User: The target is the bacterial heme-degrading monooxygenase HmoA, and the binder is an 86-residue minibinder.

Target: MLTRDTILETAIFDILPGRGGDFEAAIAQALPLLAATEGYLTHRVRRCVEDPNRYLLLVEWRSVADHMEGFRNSPRFPQWRSLIGPFFAVPPQVQHHSFVA

Starting binder: MTYEEALEILKEVFKEAGVPNDIKSQNLIFLLVVIIRAIGDPEKLTAERVLELLDKSDEFDDREARKKDPELLRRIIEKAIERIKQ

Predicted structure:
Amino acid sequence: MLTRDTILETAIFDILPGRGGDFEAAIAQALPLLAATEGYLTHRVRRCVEDPNRYLLLVEWRSVADHMEGFRNSPRFPQWRSLIGPFFAVPPQVQHHSFVA
Amino acid sequence: MTYEEALEILKEVFKEAGVPNDIKSQNLIFLLVVIIRAIGDPEKLTAERVLELLDKSDEFDDREARKKDPELLRRIIEKAIERIKQ
Repeated sequence: MLTRDTILETAIFDILPGRGGDFEAAIAQALPLLAATEGYLTHRVRRCVEDPNRYLLLVEWRSVADHMEGFRNSPRFPQWRSLIGPFFAVPPQVQHHSFVA
Repeated sequence: MTYEEALEILKEVFKEAGVPNDIKSQNLIFLLVVIIRAIGDPEKLTAERVLELLDKSDEFDDREARKKDPELLRRIIEKAIERIKQ
């Protein structure tokens, strides 16, 4: 459940055809790096029904800065990238969303 | 070409260009690797095509870094492409 003060990150990963199973194993290994970040609250990973090579990562953060400065500017981010980056067919689409309802 | 092969080339080219090995340059290298592999076809691999796809990236914080020294970025991309085609 999102609160009014938290930020929802959406990350869309388009994965190389045939590599979805390996990506799922890799992101499971990588998620503890994300979860270790101050300001991380929770996450969900989902596979797109209409395009089985597409995945959605939802992360709730206390702030955009906790994601962008706390995680992406930390030593954990290169480790995250090295685990899941080889499976990307295109650069990920990453956005932040504030509470509405 | 594999992710690892492209990554090694980009790291070498950034180092030769004198770009510090910081987190922002590492992220830019990553984006370039993914884009170059997405293009795939050496005959379609041009600096203009790479820059076009980089500009369309949704990686928000990288957009400002990409605009900081566009001539250097173009030279880096051209050098990487030259090395890939060898």

What is the site like?

Model: It includes a helical stretch of HmoA bearing Arg72, Pro78 and Arg81, and a largely nonpolar loop with Phe88, Val90 and Pro91. All structures and binding outcomes here are computational estimates, and none has been measured.

User: Each mutation is in the binder, and each variant is built on and compared with the best design so far. What about glutamate in place of Arg37?

Model: Arg37, in helix 2, grazes the target's Leu16, Pro86 and Phe88. Predicted affinity falls sharply, and no reliable binding mode emerges. A carboxylate may sit poorly beside these nonpolar residues and their backbone carbonyls.

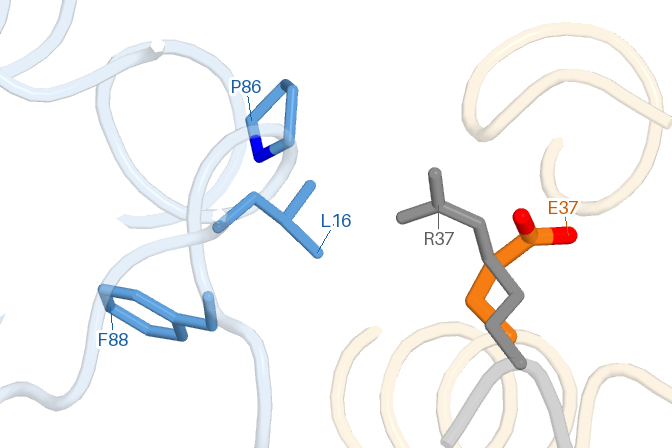
Glutamate in place of Arg37 near Leu16, Pro86 and Phe88, with the old side chain gray, the new orange and the target blue. These views use one predicted model apiece and draw its polar contacts as dashes; the description keeps to bonds found in a majority of the models.

User: Phenylalanine in place of Leu31, with glutamine in place of Glu59?

Model: Leu31 rests on the target's Pro91, and Glu59, in a loop, forms a salt bridge with its Arg72. Predicted affinity is much lower, and the binder's placement becomes uncertain. Crowding by the ring, the lost charge or both could be responsible.

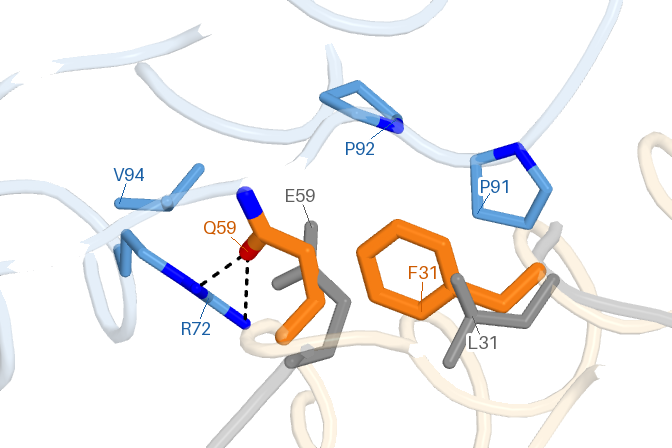
Phenylalanine in place of Leu31 and glutamine in place of Glu59, with the target's Arg72, Pro91, Pro92 and Val94.

User: Tryptophan in place of Phe30?

Model: Phe30, in helix 2, lies against the target's Arg81, Gly85, Phe88 and Pro92. Predicted affinity falls. Tryptophan keeps those partners, but the binder's Gln26 loses its hydrogen bond to Arg81 and its Asp62 loses a salt bridge to Arg72. The larger ring may push its neighbors out of position.

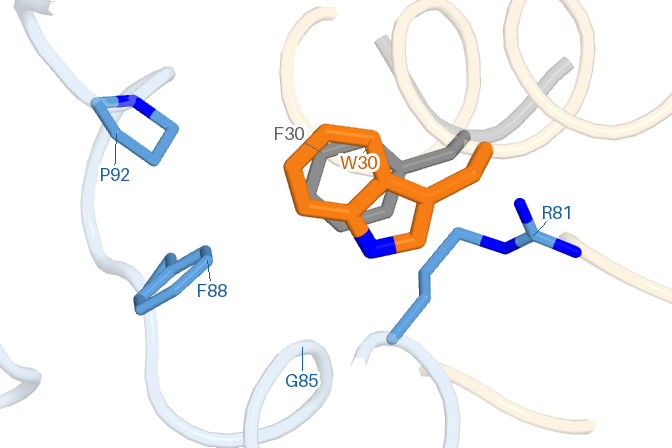
Tryptophan in place of Phe30, with the target's Arg81, Gly85, Phe88 and Pro92.

User: Asparagine in place of Gln26, plus threonine in place of Ile35?

Model: Gln26 hydrogen-bonds to the target's Arg81, while Ile35 meets its Pro91. The pair has lower predicted affinity. Both replacements only brush those partners, probably because they are smaller.

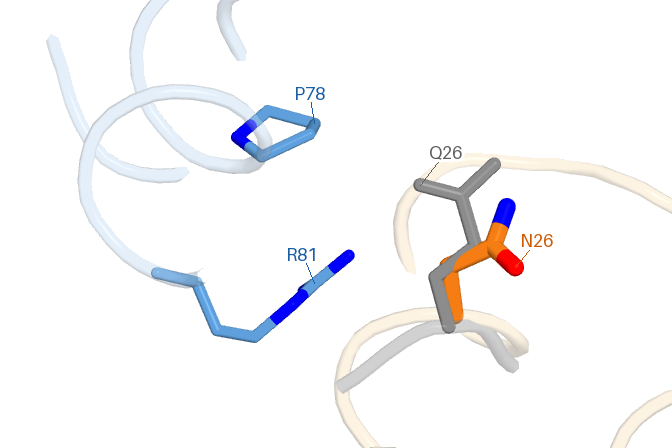
Asparagine in place of Gln26, with the target's Pro78 and Arg81.

User: Tyrosine in place of Ser57?

Model: Ser57, in helix 3, hardly reaches the target's Pro91. Predicted affinity rises, making this the best design so far. Tyrosine lies against the target's Val90, Pro91 and Gln93. Covering that mostly nonpolar patch seems to outweigh losing the binder's Gln26 hydrogen bond and its Asp61 contact with the target's Met68.

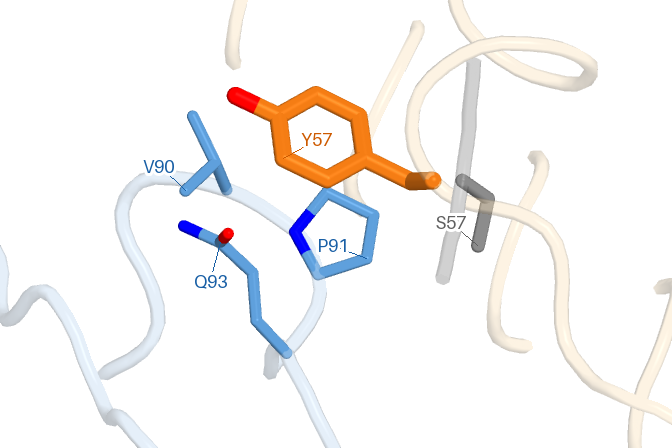
Tyrosine in place of Ser57, with the target's Val90, Pro91 and Gln93.

User: Threonine in place of Val34, and tyrosine in place of Ala65?

Model: Val34 touches the target's Phe88, Val90 and Pro91, while Ala65, in helix 4, has no lasting contact. Predicted affinity is higher, and both mutations are kept. Thr34 retains Val90 and Pro91, and Tyr65 stays off the target. The binder's Ile23 and Phe30 gain the target's Pro78, and its Asn27 hydrogen-bonds to the Arg72 backbone, though contacts with Phe88 and Gln93 are lost. Helix 2 may seat better, but neither mutation can be credited alone.

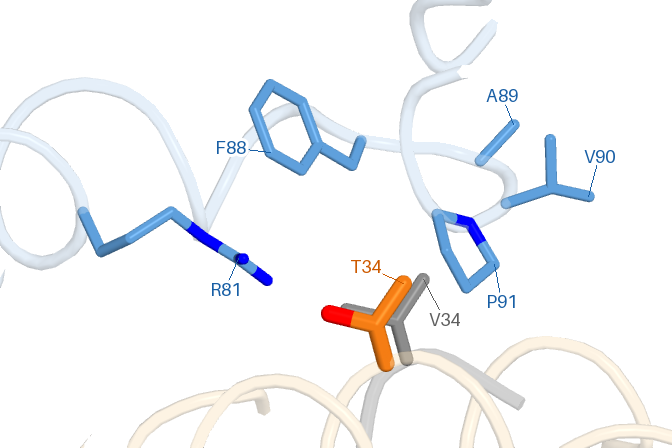
Threonine in place of Val34, with the target's Arg81, Phe88, Ala89, Val90 and Pro91.

User: Serine in place of Tyr3, with tyrosine in place of Arg37?

Model: Tyr3, in helix 1, covers the target's Gly85 and Pro86, and Arg37 now hydrogen-bonds to the Pro86 backbone. Predicted affinity falls steeply, with no dependable pose. Altering both residues that hold this spot may loosen it.

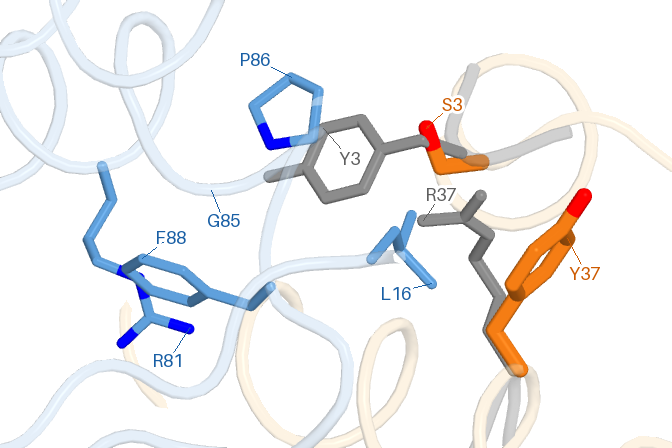
Serine in place of Tyr3 and tyrosine in place of Arg37, overlaid on the earlier pose, with the target's Leu16, Arg81, Gly85, Pro86 and Phe88.

User: Leucine in place of Phe30?

Model: The ring now sits against the target's Pro78 and Arg81. Predicted affinity is far lower, and the complex has no well-defined arrangement. Leucine is also hydrophobic, so the ring's size and flat shape probably matter.

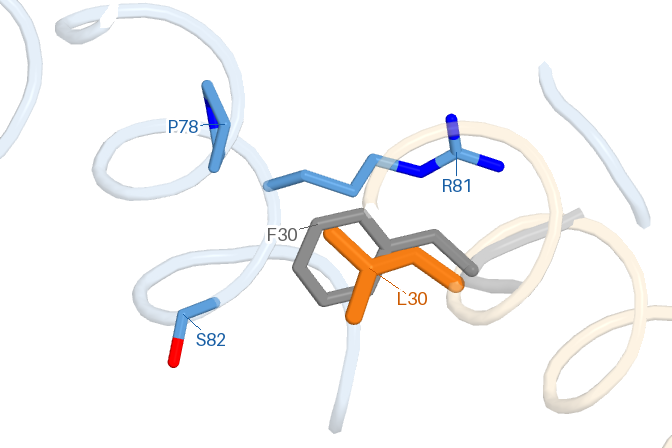
Leucine in place of Phe30, with the target's Pro78, Arg81 and Ser82.

User: Arginine in place of Tyr3, and tyrosine in place of Ile23?

Model: Tyr3 covers the target's Gly85 and Pro86, while Ile23, in helix 2, meets its Asn73, Ser74 and Pro78. Together these bring a large fall in predicted affinity. Arg3 keeps only Pro86, and Tyr23 trades Asn73 for Pro75. Either may fit its patch less closely.

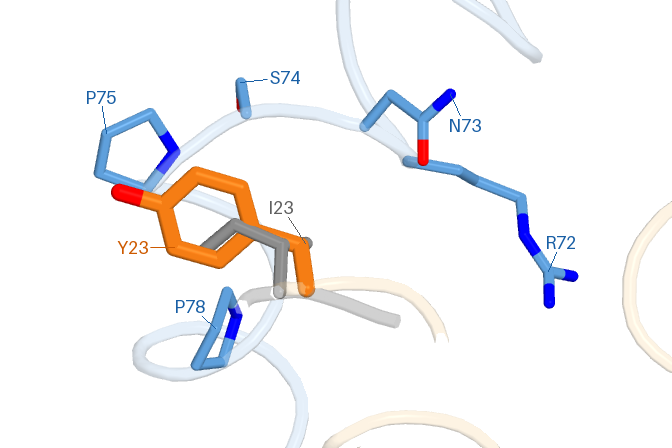
Tyrosine in place of Ile23, with the target's Arg72, Asn73, Ser74, Pro75 and Pro78.

User: Leucine in place of Ile23, with alanine in place of Leu31?

Model: Ile23 touches the target's Asn73, Ser74 and Pro78, and Leu31 its Pro91. Predicted affinity ends up much lower. Leu23 keeps the same partners, but Ala31 only skims Arg81 and Pro91. A gap over Pro91 is plausible, though the mutations are not separated.

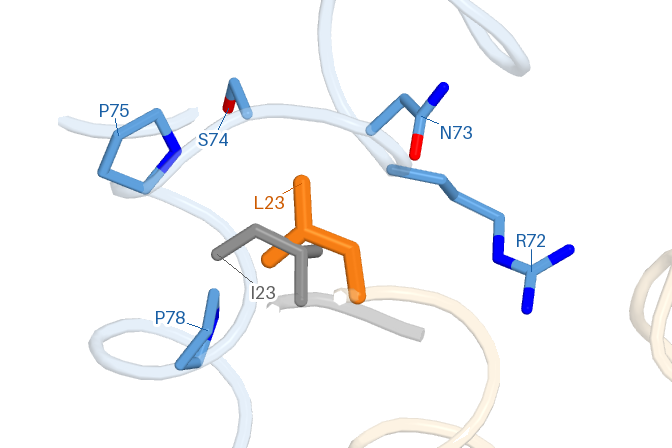
Leucine in place of Ile23, with the target's Arg72, Asn73, Ser74, Pro75 and Pro78.

User: Asparagine in place of Lys24, with leucine in place of Phe30?

Model: Lys24 grazes the target's Asn73, and Phe30 rests on its Pro78 and Arg81. Predicted affinity falls a long way. The binder shifts, leaving Asn24 without a partner and Leu30 on the target's Phe77, and the binder's Glu59 loses its salt bridge to Arg72. The leucine could explain this, given its effect alone.

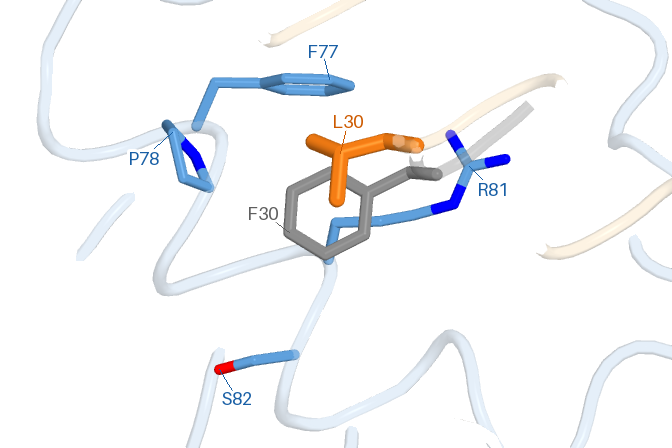
Leucine in place of Phe30, with the target's Phe77, Pro78, Arg81 and Ser82.

User: Isoleucine in place of Phe30, plus alanine in place of Glu59?

Model: Phe30 contacts the target's Pro78 and Arg81, and Glu59 pairs with its Arg72. This variant's predicted affinity is far lower. Ile30 keeps both partners, while Ala59 has none. New hydrogen bonds to the target's Asn73 and Arg81 apparently cannot offset removing the ring and the salt bridge.

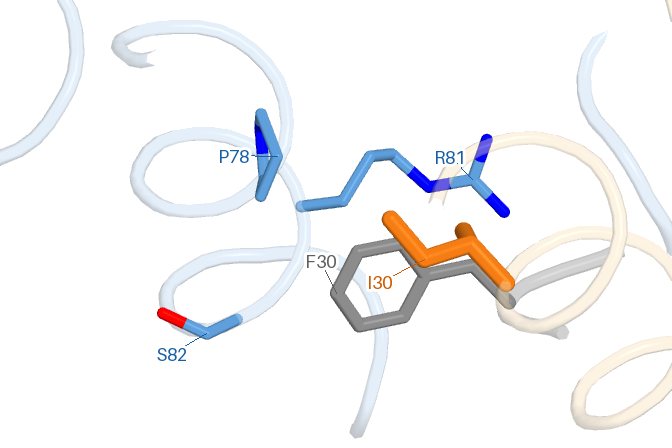
Isoleucine in place of Phe30, with the target's Pro78, Arg81 and Ser82.

User: Glutamate in place of Thr2, and alanine in place of Asp58?

Model: Both are loop residues with no persistent target contact in this design. Predicted affinity rises, so both mutations carry forward. Neither new residue engages the target, but the binder's Thr34 gains a hydrogen bond to Arg81 and its Glu59 meets Val94. The effect is presumably indirect and cannot be assigned to either mutation.

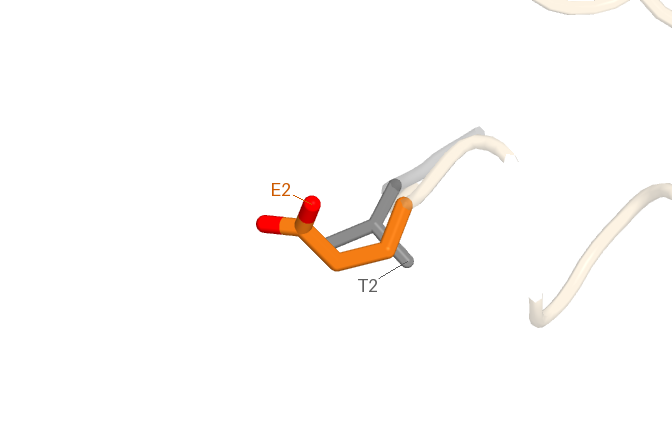
Glutamate in place of Thr2, with no target residue close enough to draw.

User: Leucine in place of Phe30, with alanine in place of Ile35?

Model: Phe30 lies on the target's Pro78 and Arg81, now with a backbone hydrogen bond to Arg81, and Ile35 rests on its Pro91. Predicted affinity is lower. Leu30 keeps the packing without the hydrogen bond, and Ala35 scarcely reaches Pro91. Both smaller side chains probably fill the interface less well.

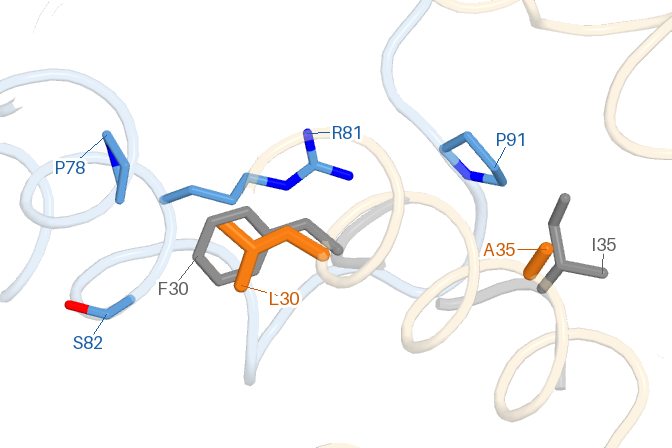
Leucine in place of Phe30 and alanine in place of Ile35, with the target's Pro78, Arg81, Ser82 and Pro91.

User: Alanine in place of Val13?

Model: Val13, in helix 1, makes no regular contact with the target. Predicted affinity falls markedly. Alanine makes none either, yet the binder's Asp61 loses a salt bridge to the target's Arg72. The contacts do not readily explain this, but valine may support the binder's fold.

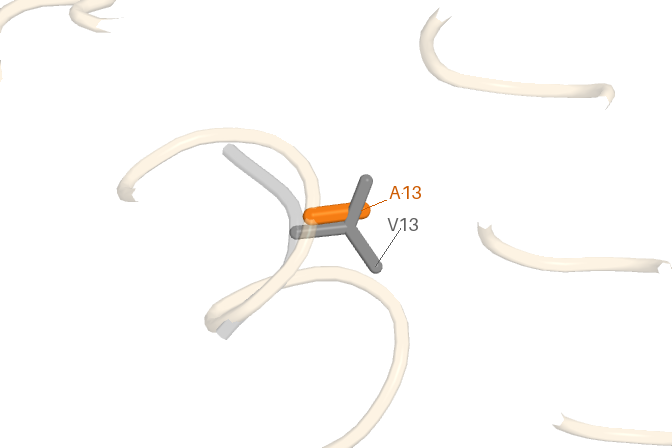
Alanine in place of Val13, with no target residue close enough to draw.

User: Tyrosine in place of Gln26, and tryptophan in place of Arg37?

Model: Gln26 now just brushes the target's Pro78, and Arg37 hydrogen-bonds to its Pro86 backbone. Predicted affinity is much lower, with no trustworthy pose. The rings may crowd the interface, and tryptophan may be unable to reproduce arginine's hydrogen bond.

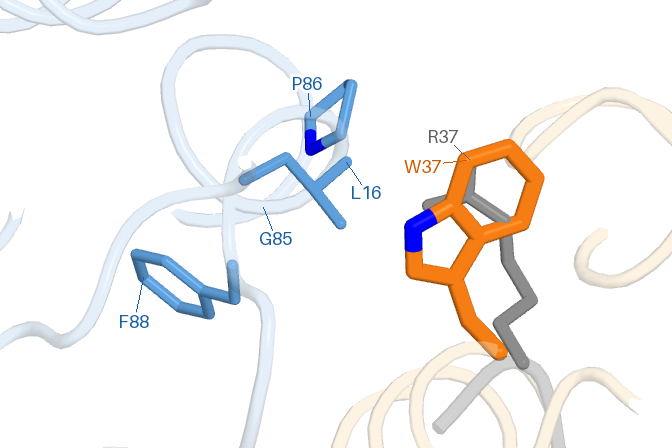
Tryptophan in place of Arg37, with the target's Leu16, Gly85, Pro86 and Phe88.

User: Leucine in place of Phe30, with valine in place of Ile84?

Model: Phe30 engages the target's Pro78 and Arg81, whereas Ile84, in helix 5, is off the interface. There is a steep fall in predicted affinity. Leu30 keeps only Arg81, the binder's Ile23 loses the target's Ser74 and Pro78, and its Thr34 loses the hydrogen bond. The ring may help position those neighbors, though Val84 could contribute.

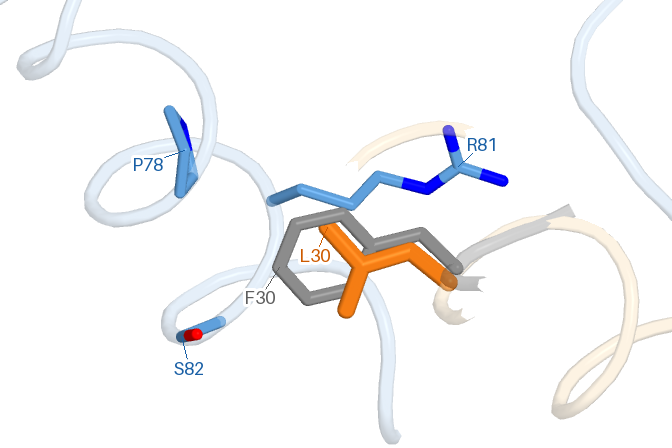
Leucine in place of Phe30, with the target's Pro78, Arg81 and Ser82.

User: And leucine in place of Phe30 alone, on this design?

Model: Phe30 has the same packing and backbone hydrogen bond. Predicted affinity falls sharply. Leucine still touches the target's Pro78 and Arg81, but the hydrogen bond goes, as does the binder's Asp61 salt bridge to Arg72. Touching the same residues apparently does not ensure the same fit.

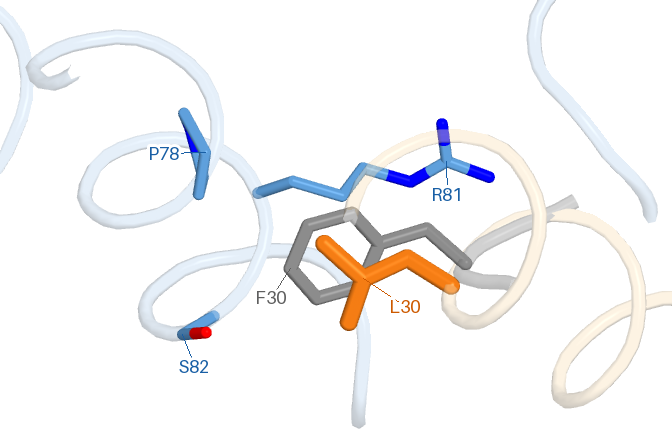
Leucine in place of Phe30, alongside the target's Pro78, Arg81 and Ser82.

User: Which design is best overall?

Model: The one carrying Glu2, Thr34, Tyr57, Ala58 and Tyr65. Its predicted affinity is far higher than the starting binder's, and its interface is modelled with confidence.

Final binder: MEYEEALEILKEVFKEAGVPNDIKSQNLIFLLVTIIRAIGDPEKLTAERVLELLDKYAEFDDREYRKKDPELLRRIIEKAIERIKQ

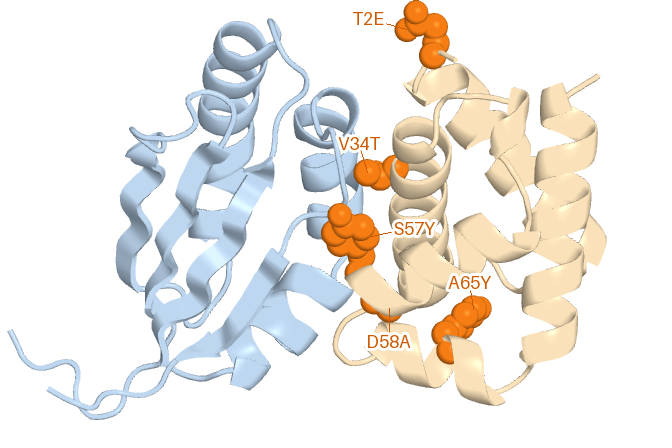
The final complex, with the target pale blue, the binder pale orange and side chains that differ from the start as orange spheres.

User: What does this target want from a binder?

Model: The predictions favor a binder whose helix 2 carries most of the interface, with Phe30 against the target's Pro78 and Arg81. Nearby, the binder's Ile23 covers Asn73, Ser74 and Pro78, and its Asn27 hydrogen-bonds to the Arg72 backbone.

The target's Pro91 suits substantial nonpolar surfaces, supplied by the binder's Leu31, Ile35 and Tyr57, with Thr34 adding both packing and a hydrogen bond to Arg81. At the target's Pro86, the favored partners are the Tyr3 ring and the hydrogen-bonding Arg37. Acidic binder residues, here Asp61 and Asp62, complement the target's Arg72.

The predictions disfavor larger or aliphatic replacements for the binder's Phe30, glutamate at position 37, and trimming Val13 to alanine. On weaker evidence from paired mutations, they also disfavor aromatic residues at 37, replacing Tyr3, neutralizing Glu59, and shrinking Leu31 or Ile35.